Substitutions in a minibinder for a DUF1795 protein

The target is a DUF1795 domain-containing protein from Enterobacterales, possibly a single domain of it: MMLKSAMKFTAVALLAAGLMACDDKPDTTPTPPPPASKPTVAANPSSVSPETQVVQGSQPVPVAPANGVDVSLLTGKIGFHLPAGFSDQTQQAGIANTEQSHTQLFIDSHSRQLAVTSEVVPPAGQVIDTSDAAFAGLSKGLLNGLSNQYQDIKKTDEKTLTLGGQRFRRMDTEQRVKGQPVLATTLFTVLDKKVVTLQVVTPVNNGEAHDTLMKSITDSIKVKG

The starting design is an 81-residue minibinder: GLIAIMIPSPDKPGFFPIFVLLPDEDGEETKEEILADYDYMIEDAEENMEEFKEEGDEDNYKIVKAFYDNAKKKKAELEAQ

Structure prediction before any mutation:
Amino acid sequence: MMLKSAMKFTAVALLAAGLMACDDKPDTTPTPPPPASKPTVAANPSSVSPETQVVQGSQPVPVAPANGVDVSLLTGKIGFHLPAGFSDQTQQAGIANTEQSHTQLFIDSHSRQLAVTSEVVPPAGQVIDTSDAAFAGLSKGLLNGLSNQYQDIKKTDEKTLTLGGQRFRRMDTEQRVKGQPVLATTLFTVLDKKVVTLQVVTPVNNGEAHDTLMKSITDSIKVKG
Amino acid sequence: GLIAIMIPSPDKPGFFPIFVLLPDEDGEETKEEILADYDYMIEDAEENMEEFKEEGDEDNYKIVKAFYDNAKKKKAELEAQ
């Protein structure tokens, strides 16, 4: 296993590929952290504070809210809605934040769909935007990175959208990891000098649910300048 | 089963996977299969931690360390059932 780390270093970064289209193309990507999870089971009085991921003892199983989840990115500058069935599982997955990287994980246990968001500060000195050239670089970096991790990856569609007045790039793929075939959509933009992504993953035999979810998400996107 | 999510590296170009468990409909995975999934997650995290430590990548080390600690905790909880 001694050369596995060298292969990870050569992977094209989502952030770096887009920014380095003018200069360099480094092969690594930054890591987004998760937001804090919801608070504890009432019967355990070790802490009543929702102060983050600090939950002593057993953690409660997240319950899917009856009206779905309103997801916030960039401290509310980008918002979208996930339908009923999804719950925030960021804390349960052990996903942590850093100053440069923020990740959220949502799962619908019934449909077996995942929604992963990220907000990442690109390396210092890089300028990225929502131009066609910047999007093309980001898409190439994303596809290369996915190809290093997913078996049998195939891009099935790619397009630029305007959602809530903001330019987004959407890339649709089919892939397999550990023998599990999935449909994936990655929707990304650049705002406040950060790359913001949403990745939705659905089992391949549930493609109608994938399309329905993506329409619901994109219809619900709101962006504050 | 395991699904990889790709976490971008903020200090260096690139990203690395973190494997998360996709919840089963109707309990299709056995306890033994879930424990094996945790073992895979833990081993992968250990390799990433060693690599980031050697490179001096403190930000990614912290992220993978948090994931590693959580996976070990979850495994131990399942073993105790």
């Amino acid at each position: 296993m001694m050369l596995k780390s060298a292969m990870k270093f050569t992977a094209v970064a989502l952030l770096a590929a887009g920014l380095m289209a003018c200069d360099d193309k480094p092969d690594t990507t930054p890591t987004p952290p998760p937001p804090a999870s919801k608070p504890t089971v009432a019967a355990n009085p070790s802490s009543v504070s929702p102060e983050t991921q600090v939950v002593q003892g057993s953690q409660p199983v997240p319950v899917a809210p009856a009206n779905g989840v309103d997801v916030s990115l960039l401290t509310g500058k980008i918002g979208f809605h996930l339908p009923a069935g999804f719950s925030d599982q960021t804390q349960q997955a052990g996903i942590a934040n850093t100053e440069q990287s923020h990740t959220q994980l949502f799962i619908d246990s019934h449909s077996r769909q995942l929604a992963v968001t990220s907000e990442v500060v690109p390396p210092a000195g890089q300028v990225i935007d929502t131009s066609d050239a910047a999007f093309a670089g980001l898409s190439k970096g994303l596809l290369n990175g996915l190809s290093n991790q997913y078996q049998d990856i195939k891009k099935t569609d790619e397009k630029t959208l305007t959602l809530g007045g903001q330019r987004f790039r959407r890339m649709d793929t089919e892939q397999r990891v550990k023998g599990q075939p999935v449909l994936a959509t990655t929707l990304f933009t650049v705002l406040d000098k950060k790359v913001v992504t949403l990745q939705v993953v659905t089992p391949v035999n549930n493609g109608e649910a994938h399309d329905t979810l993506m329409k619901s998400i994109t219809d619900s996107i709101k962006v504050k300048g | 089963g395991l699904i990889a999510i790709m976490i971008p590296s903020p200090d260096k170009p690139g990203f690395f996977p973190i494997f998360v468990l996709l919840p089963d409909e109707d309990g299709e995975e056995t306890k033994e299969e879930i424990l094996a999934d945790y073992d895979y997650m833990i081993e992968d995290a250990e390799e990433n931690m060693e690599e980031f430590k050697e490179e001096g990548d403190e930000d990614n080390y912290k992220i993978v360390k948090a994931f590693y600690d959580n996976a070990k905790k979850k495994k131990a909880e399942l073993e105790a059932q």

All structures and outcomes here come from computed predictions, not from measurements of affinity.

The binder's first strand lays I3, I5, M6 and P8 against target L114, V116, Q149 and V120, respectively. Its second strand sets P17 against target Q149 and V20 against target L105. Binder residues L22 to E25 gather around target R112, while the second helix meets target Q92, G94 and T98. Each variant alters the working design, the best binder up to that point.

What does I5V do in the first strand?

Result: It outperforms the starting design in silico and is kept. Valine retains target V116 and adds Q199, while binder I3 gains target V177 and V201 and the second helix loses some contacts. The smaller side chain, still well suited to a strand, may let this segment settle closer.

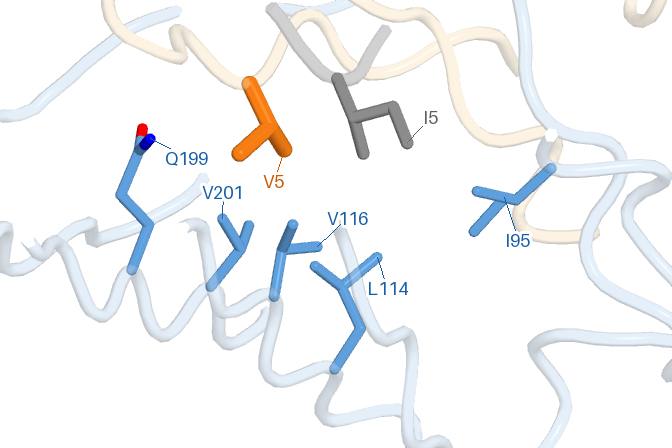
I5V, with the old side chain gray, the new one orange, and target residues including V116 and Q199 blue. Only one of the repeated predictions is pictured each time, with dashes for its possible hydrogen bonds; some don't hold up in repeat predictions, and the text doesn't count them.

How does P17I fare in the second strand?

Result: This variant underperforms in silico. Isoleucine meets target Q149 as proline does, but the binder docks differently. Proline's ring restricts the backbone, which may matter more than the contact.

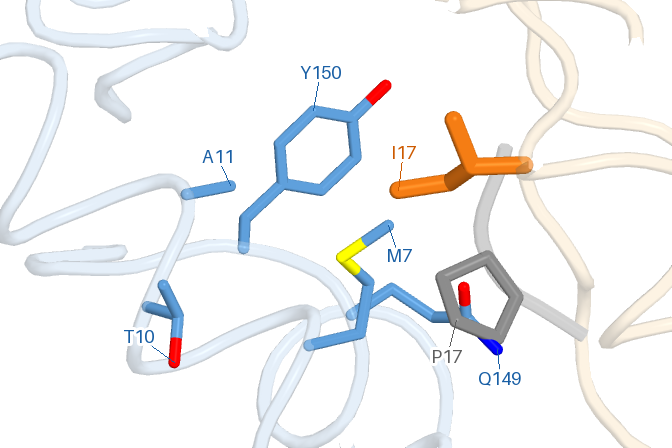
P17I beside target Q149 and Y150.

What about N70D in the second helix?

Result: It underperforms the working design. Aspartate stays against target G94 but loses asparagine's hydrogen bond to the target A93 backbone, and the binder is repositioned. A likely reason is that aspartate's side chain cannot donate that bond.

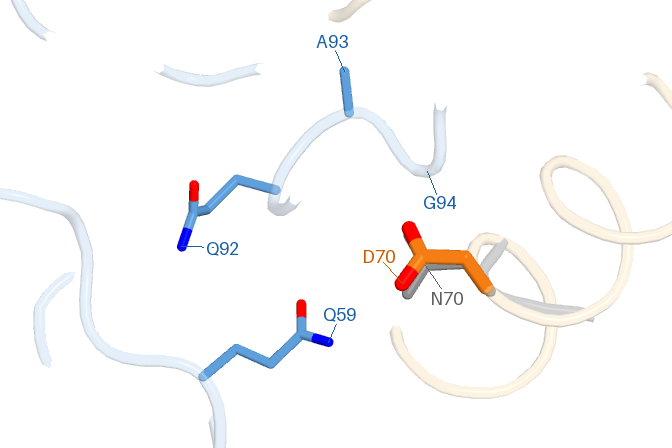
N70D with target Q92, A93 and G94.

What happens with V20H in the second strand?

Result: Histidine underperforms valine. Valine lies against target L105 and L114; in a changed binding arrangement, histidine keeps L105, leaves L114, touches target Q92 and A93, and hydrogen bonds to target Q89. The leucine patch probably suits a compact nonpolar residue better.

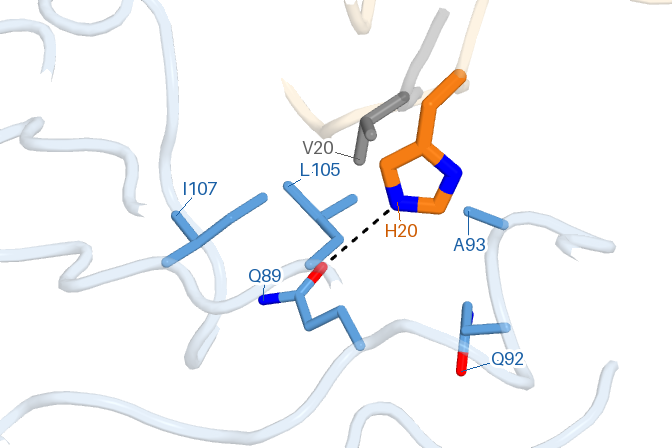
V20H among target Q89, Q92, A93 and L105.

How does the loop charge reversal E25R compare?

Result: It outperforms in silico and joins I5V in the working design. Glutamate touches target R112 and hydrogen bonds to target N205; arginine stays against R112 and bonds instead to the target H110 backbone. Its long, hydrogen-donating side chain may suit this loop despite the nearby positive charge. Elsewhere, binder D59 gains a hydrogen bond to target T98, while binder D37 loses a salt bridge to target K178.

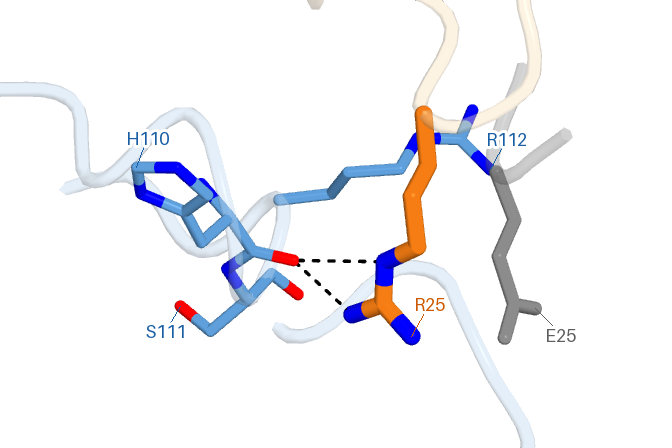
E25R near target H110, S111 and R112.

What does P17I do with R25 in place?

Result: It underperforms by a wide margin. Position 17 still meets target Q149, but binder A4 loses that residue, and binder M6 loses target G145 and its backbone hydrogen bond to target Q199. The substitution appears to unsettle the first strand.

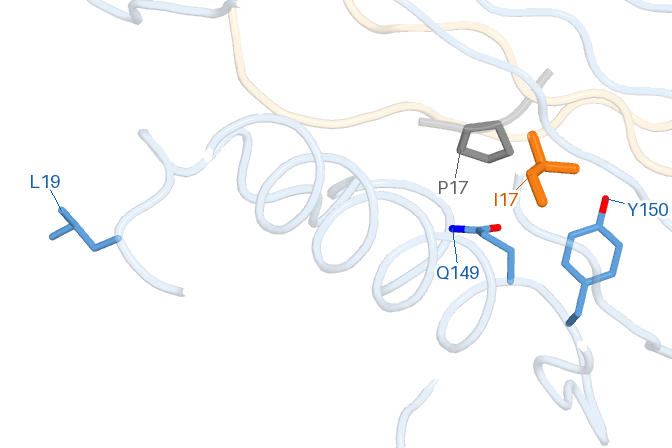
P17I with target L19, Q149 and Y150.

What comes of P13L, in the loop between the strands?

Result: The variant strongly underperforms. Proline rests on target Q126, whereas leucine reaches target P122, P123, I128 and L138. Meanwhile binder P8 leaves target V195 and T197, suggesting that the new nonpolar contacts come at the expense of strand placement.

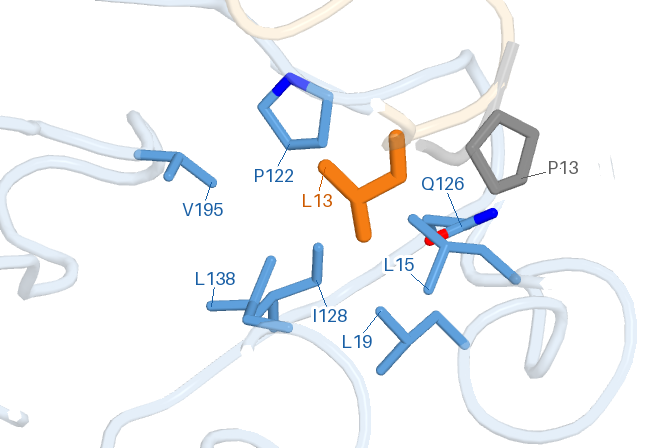
P13L among target P122, Q126, I128 and L138.

How does A36E+F67M, with a substitution in each helix, perform?

Result: The pair outperforms in silico, and both are carried forward. Glutamate hydrogen bonds to target S5, where alanine has no lasting contact. Flexible, nonpolar methionine lies against target I95, replacing phenylalanine's backbone hydrogen bond with target G94. Either change could help, and neither is tested alone.

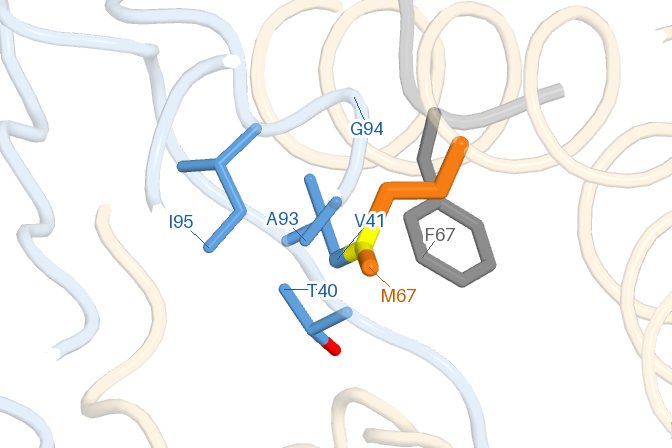
F67M beside target A93, G94 and I95.

What is the effect of D59E in the second helix?

Result: It comes out about level, so D59 stays. The longer acid preserves the hydrogen bond to target T98 and the contact with target Q100, which may explain the tolerance.

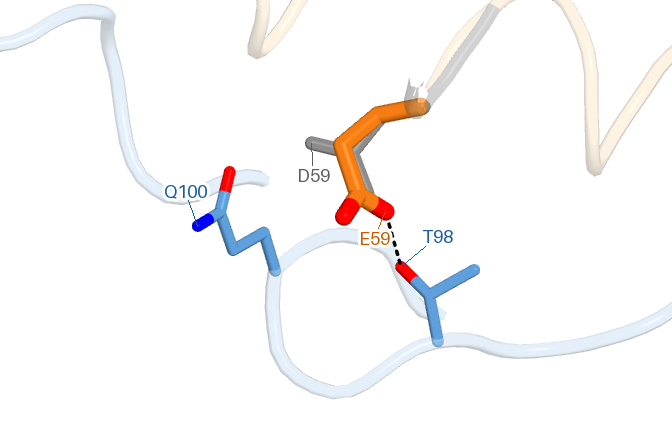
D59E with target T98 and Q100.

What about P17I+D44H, in the second strand and first helix?

Result: Together they underperform heavily. The binder takes up another orientation, with I17 only grazing target Q149. Position 44 has no consistent target partner before or after. The earlier variants point toward P17I, although D44H may contribute.

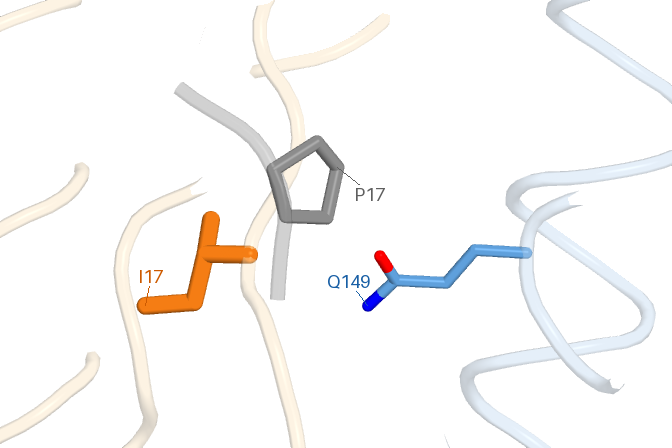
P17I next to target Q149.

How does a smaller residue fare there, with P17A?

Result: Alanine also underperforms by a large margin. It loses target Q149 and merely brushes target F9 in a rearranged complex. Isoleucine's bulk is therefore unlikely to be the whole problem, and losing proline's backbone constraint fits both replacements.

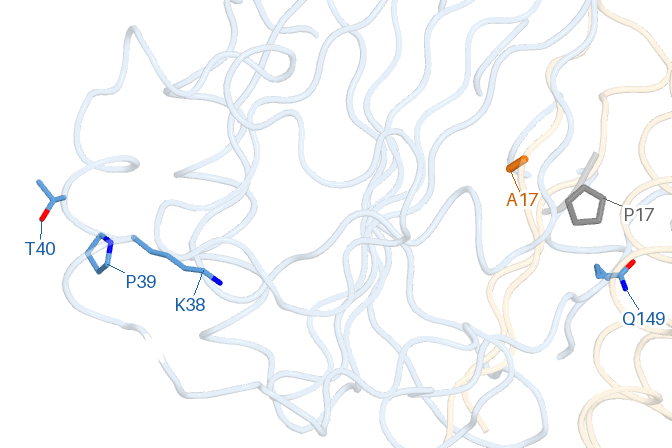
P17A with target K38, P39, T40 and Q149.

What happens with V5I+P13L, which restores the original strand residue and alters the loop?

Result: This combination greatly underperforms. Position 5 keeps target V116 but loses Q199, and position 13 trades target Q126 for I128. Binder A4 and I7 also lose target Q149 and S118, respectively. Both substitutions run against earlier preferences, and their effects cannot be separated here.

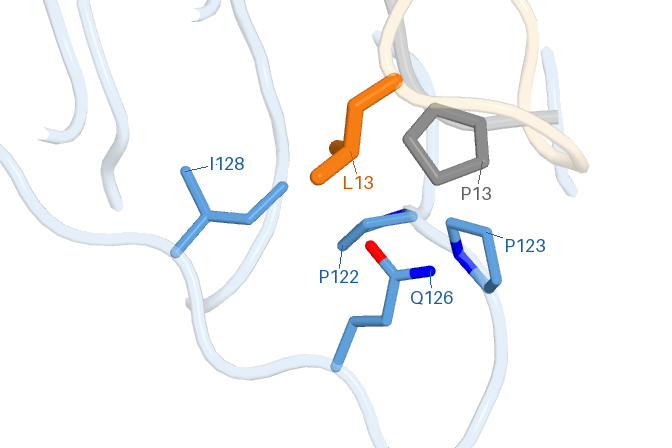
P13L near target P122, P123, Q126 and I128.

What does I18W do in the second strand?

Result: It underperforms severely in silico. Isoleucine makes only glancing contact with target I95 and T103, yet with tryptophan the binder cannot be placed reliably. The large ring may not fit, but there are no dependable new contacts to confirm this.

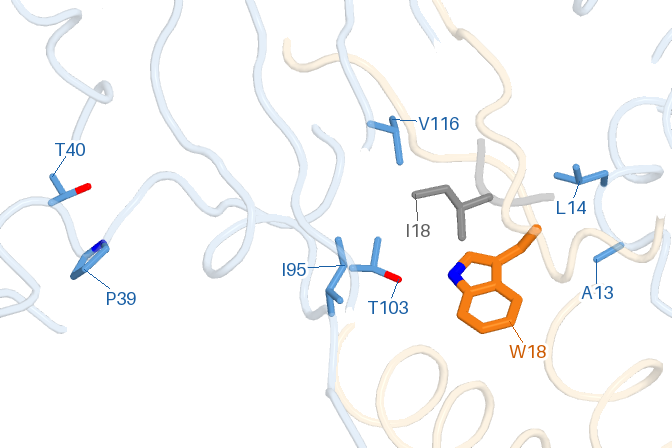
I18W with target I95, T103 and V116.

How does P17I alone compare now that E36 and M67 are present?

Result: Once more it underperforms by far. Isoleucine keeps target Q149, touches target K8 and forms a backbone hydrogen bond with target F9, but the binder sits differently. The added contacts apparently cannot make up for the missing proline.

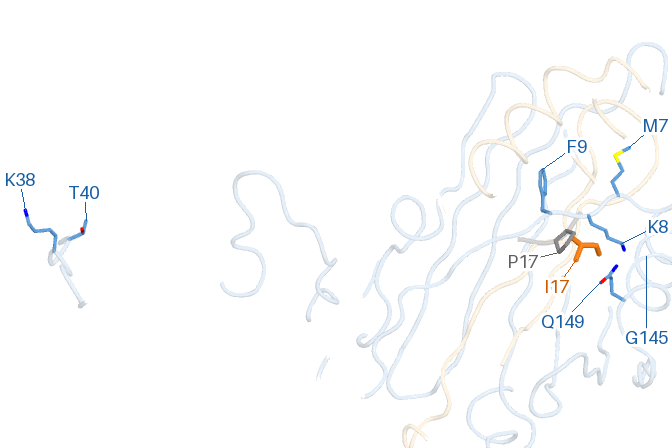
P17I among target K8, F9 and Q149.

And P13L alone on this working design?

Result: It underperforms. Leucine retains target Q126 and adds P123 and I128, while binder M67 loses target I95. Proline may hold the loop in a shape that supports contacts elsewhere.

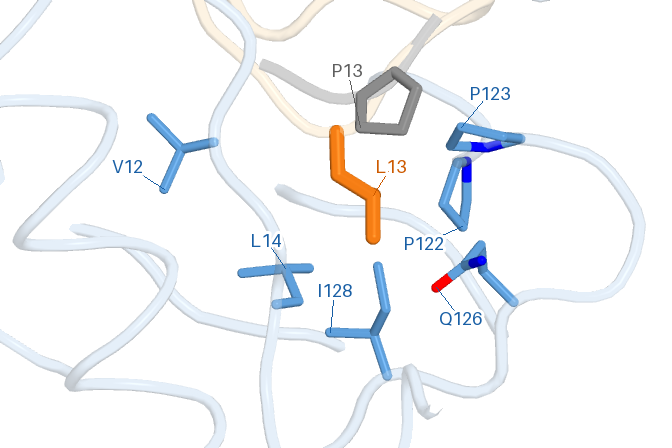
P13L beside target P123, Q126 and I128.

What follows from F52Q in the first helix?

Result: The variant roughly ties with the working design and is not adopted. Neither side chain engages the target consistently, which fits the neutral outcome, although binder L22 and P23 pick up target L114 and I107, respectively.

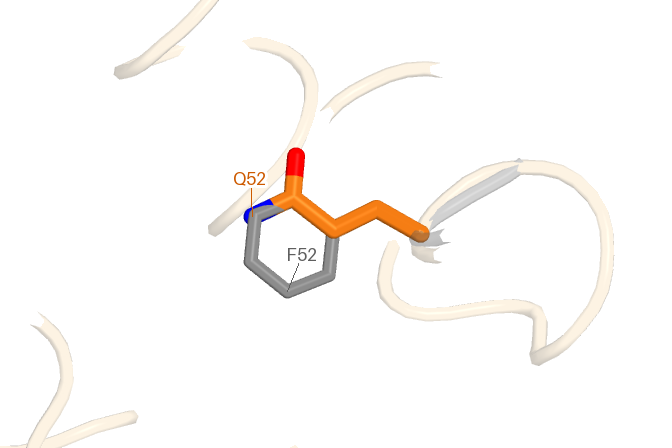
F52Q, with no target residue near enough to be drawn.

The best design overall carries I5V+E25R+A36E+F67M. It far outperforms the starting design in silico, and its interface is predicted with confidence.

Its sequence is: GLIAVMIPSPDKPGFFPIFVLLPDRDGEETKEEILEDYDYMIEDAEENMEEFKEEGDEDNYKIVKAMYDNAKKKKAELEAQ

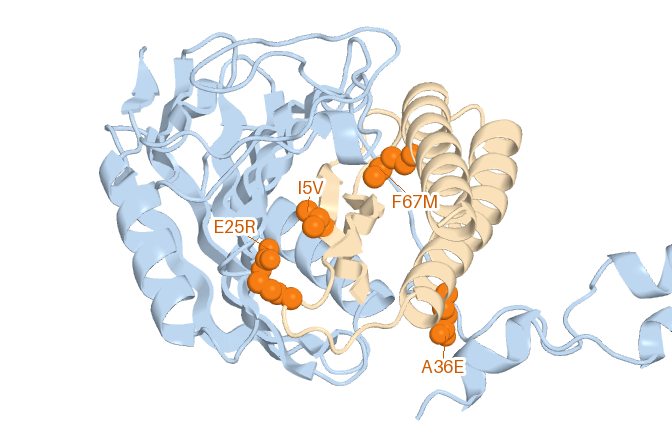
The final complex, with the target pale blue, the binder pale orange and the substituted side chains as orange spheres.

The predictions favor a largely nonpolar first strand at the center of the interface. Binder I3, V5, I7 and P8 cover the target's strands, including L114, V116, S118 and V120, while binder M6 and the second strand's F15 meet the target helix around L142. Compact side chains are preferred in the binder's strands: valine over isoleucine at position 5, isoleucine over tryptophan at 18, and valine over histidine at 20.

Around this core, the favored binder has D24 in a salt bridge with target R112, arginine at 25 reaching the backbone of that same loop, and a hydrogen bond donor, asparagine, at 70. Either acid at binder position 59 serves target T98, and binder E36 and M67 are supported as a pair. For predicted binding, avoid replacing binder P13 or P17: every variant that does so underperforms, even when the new side chain touches more of the target.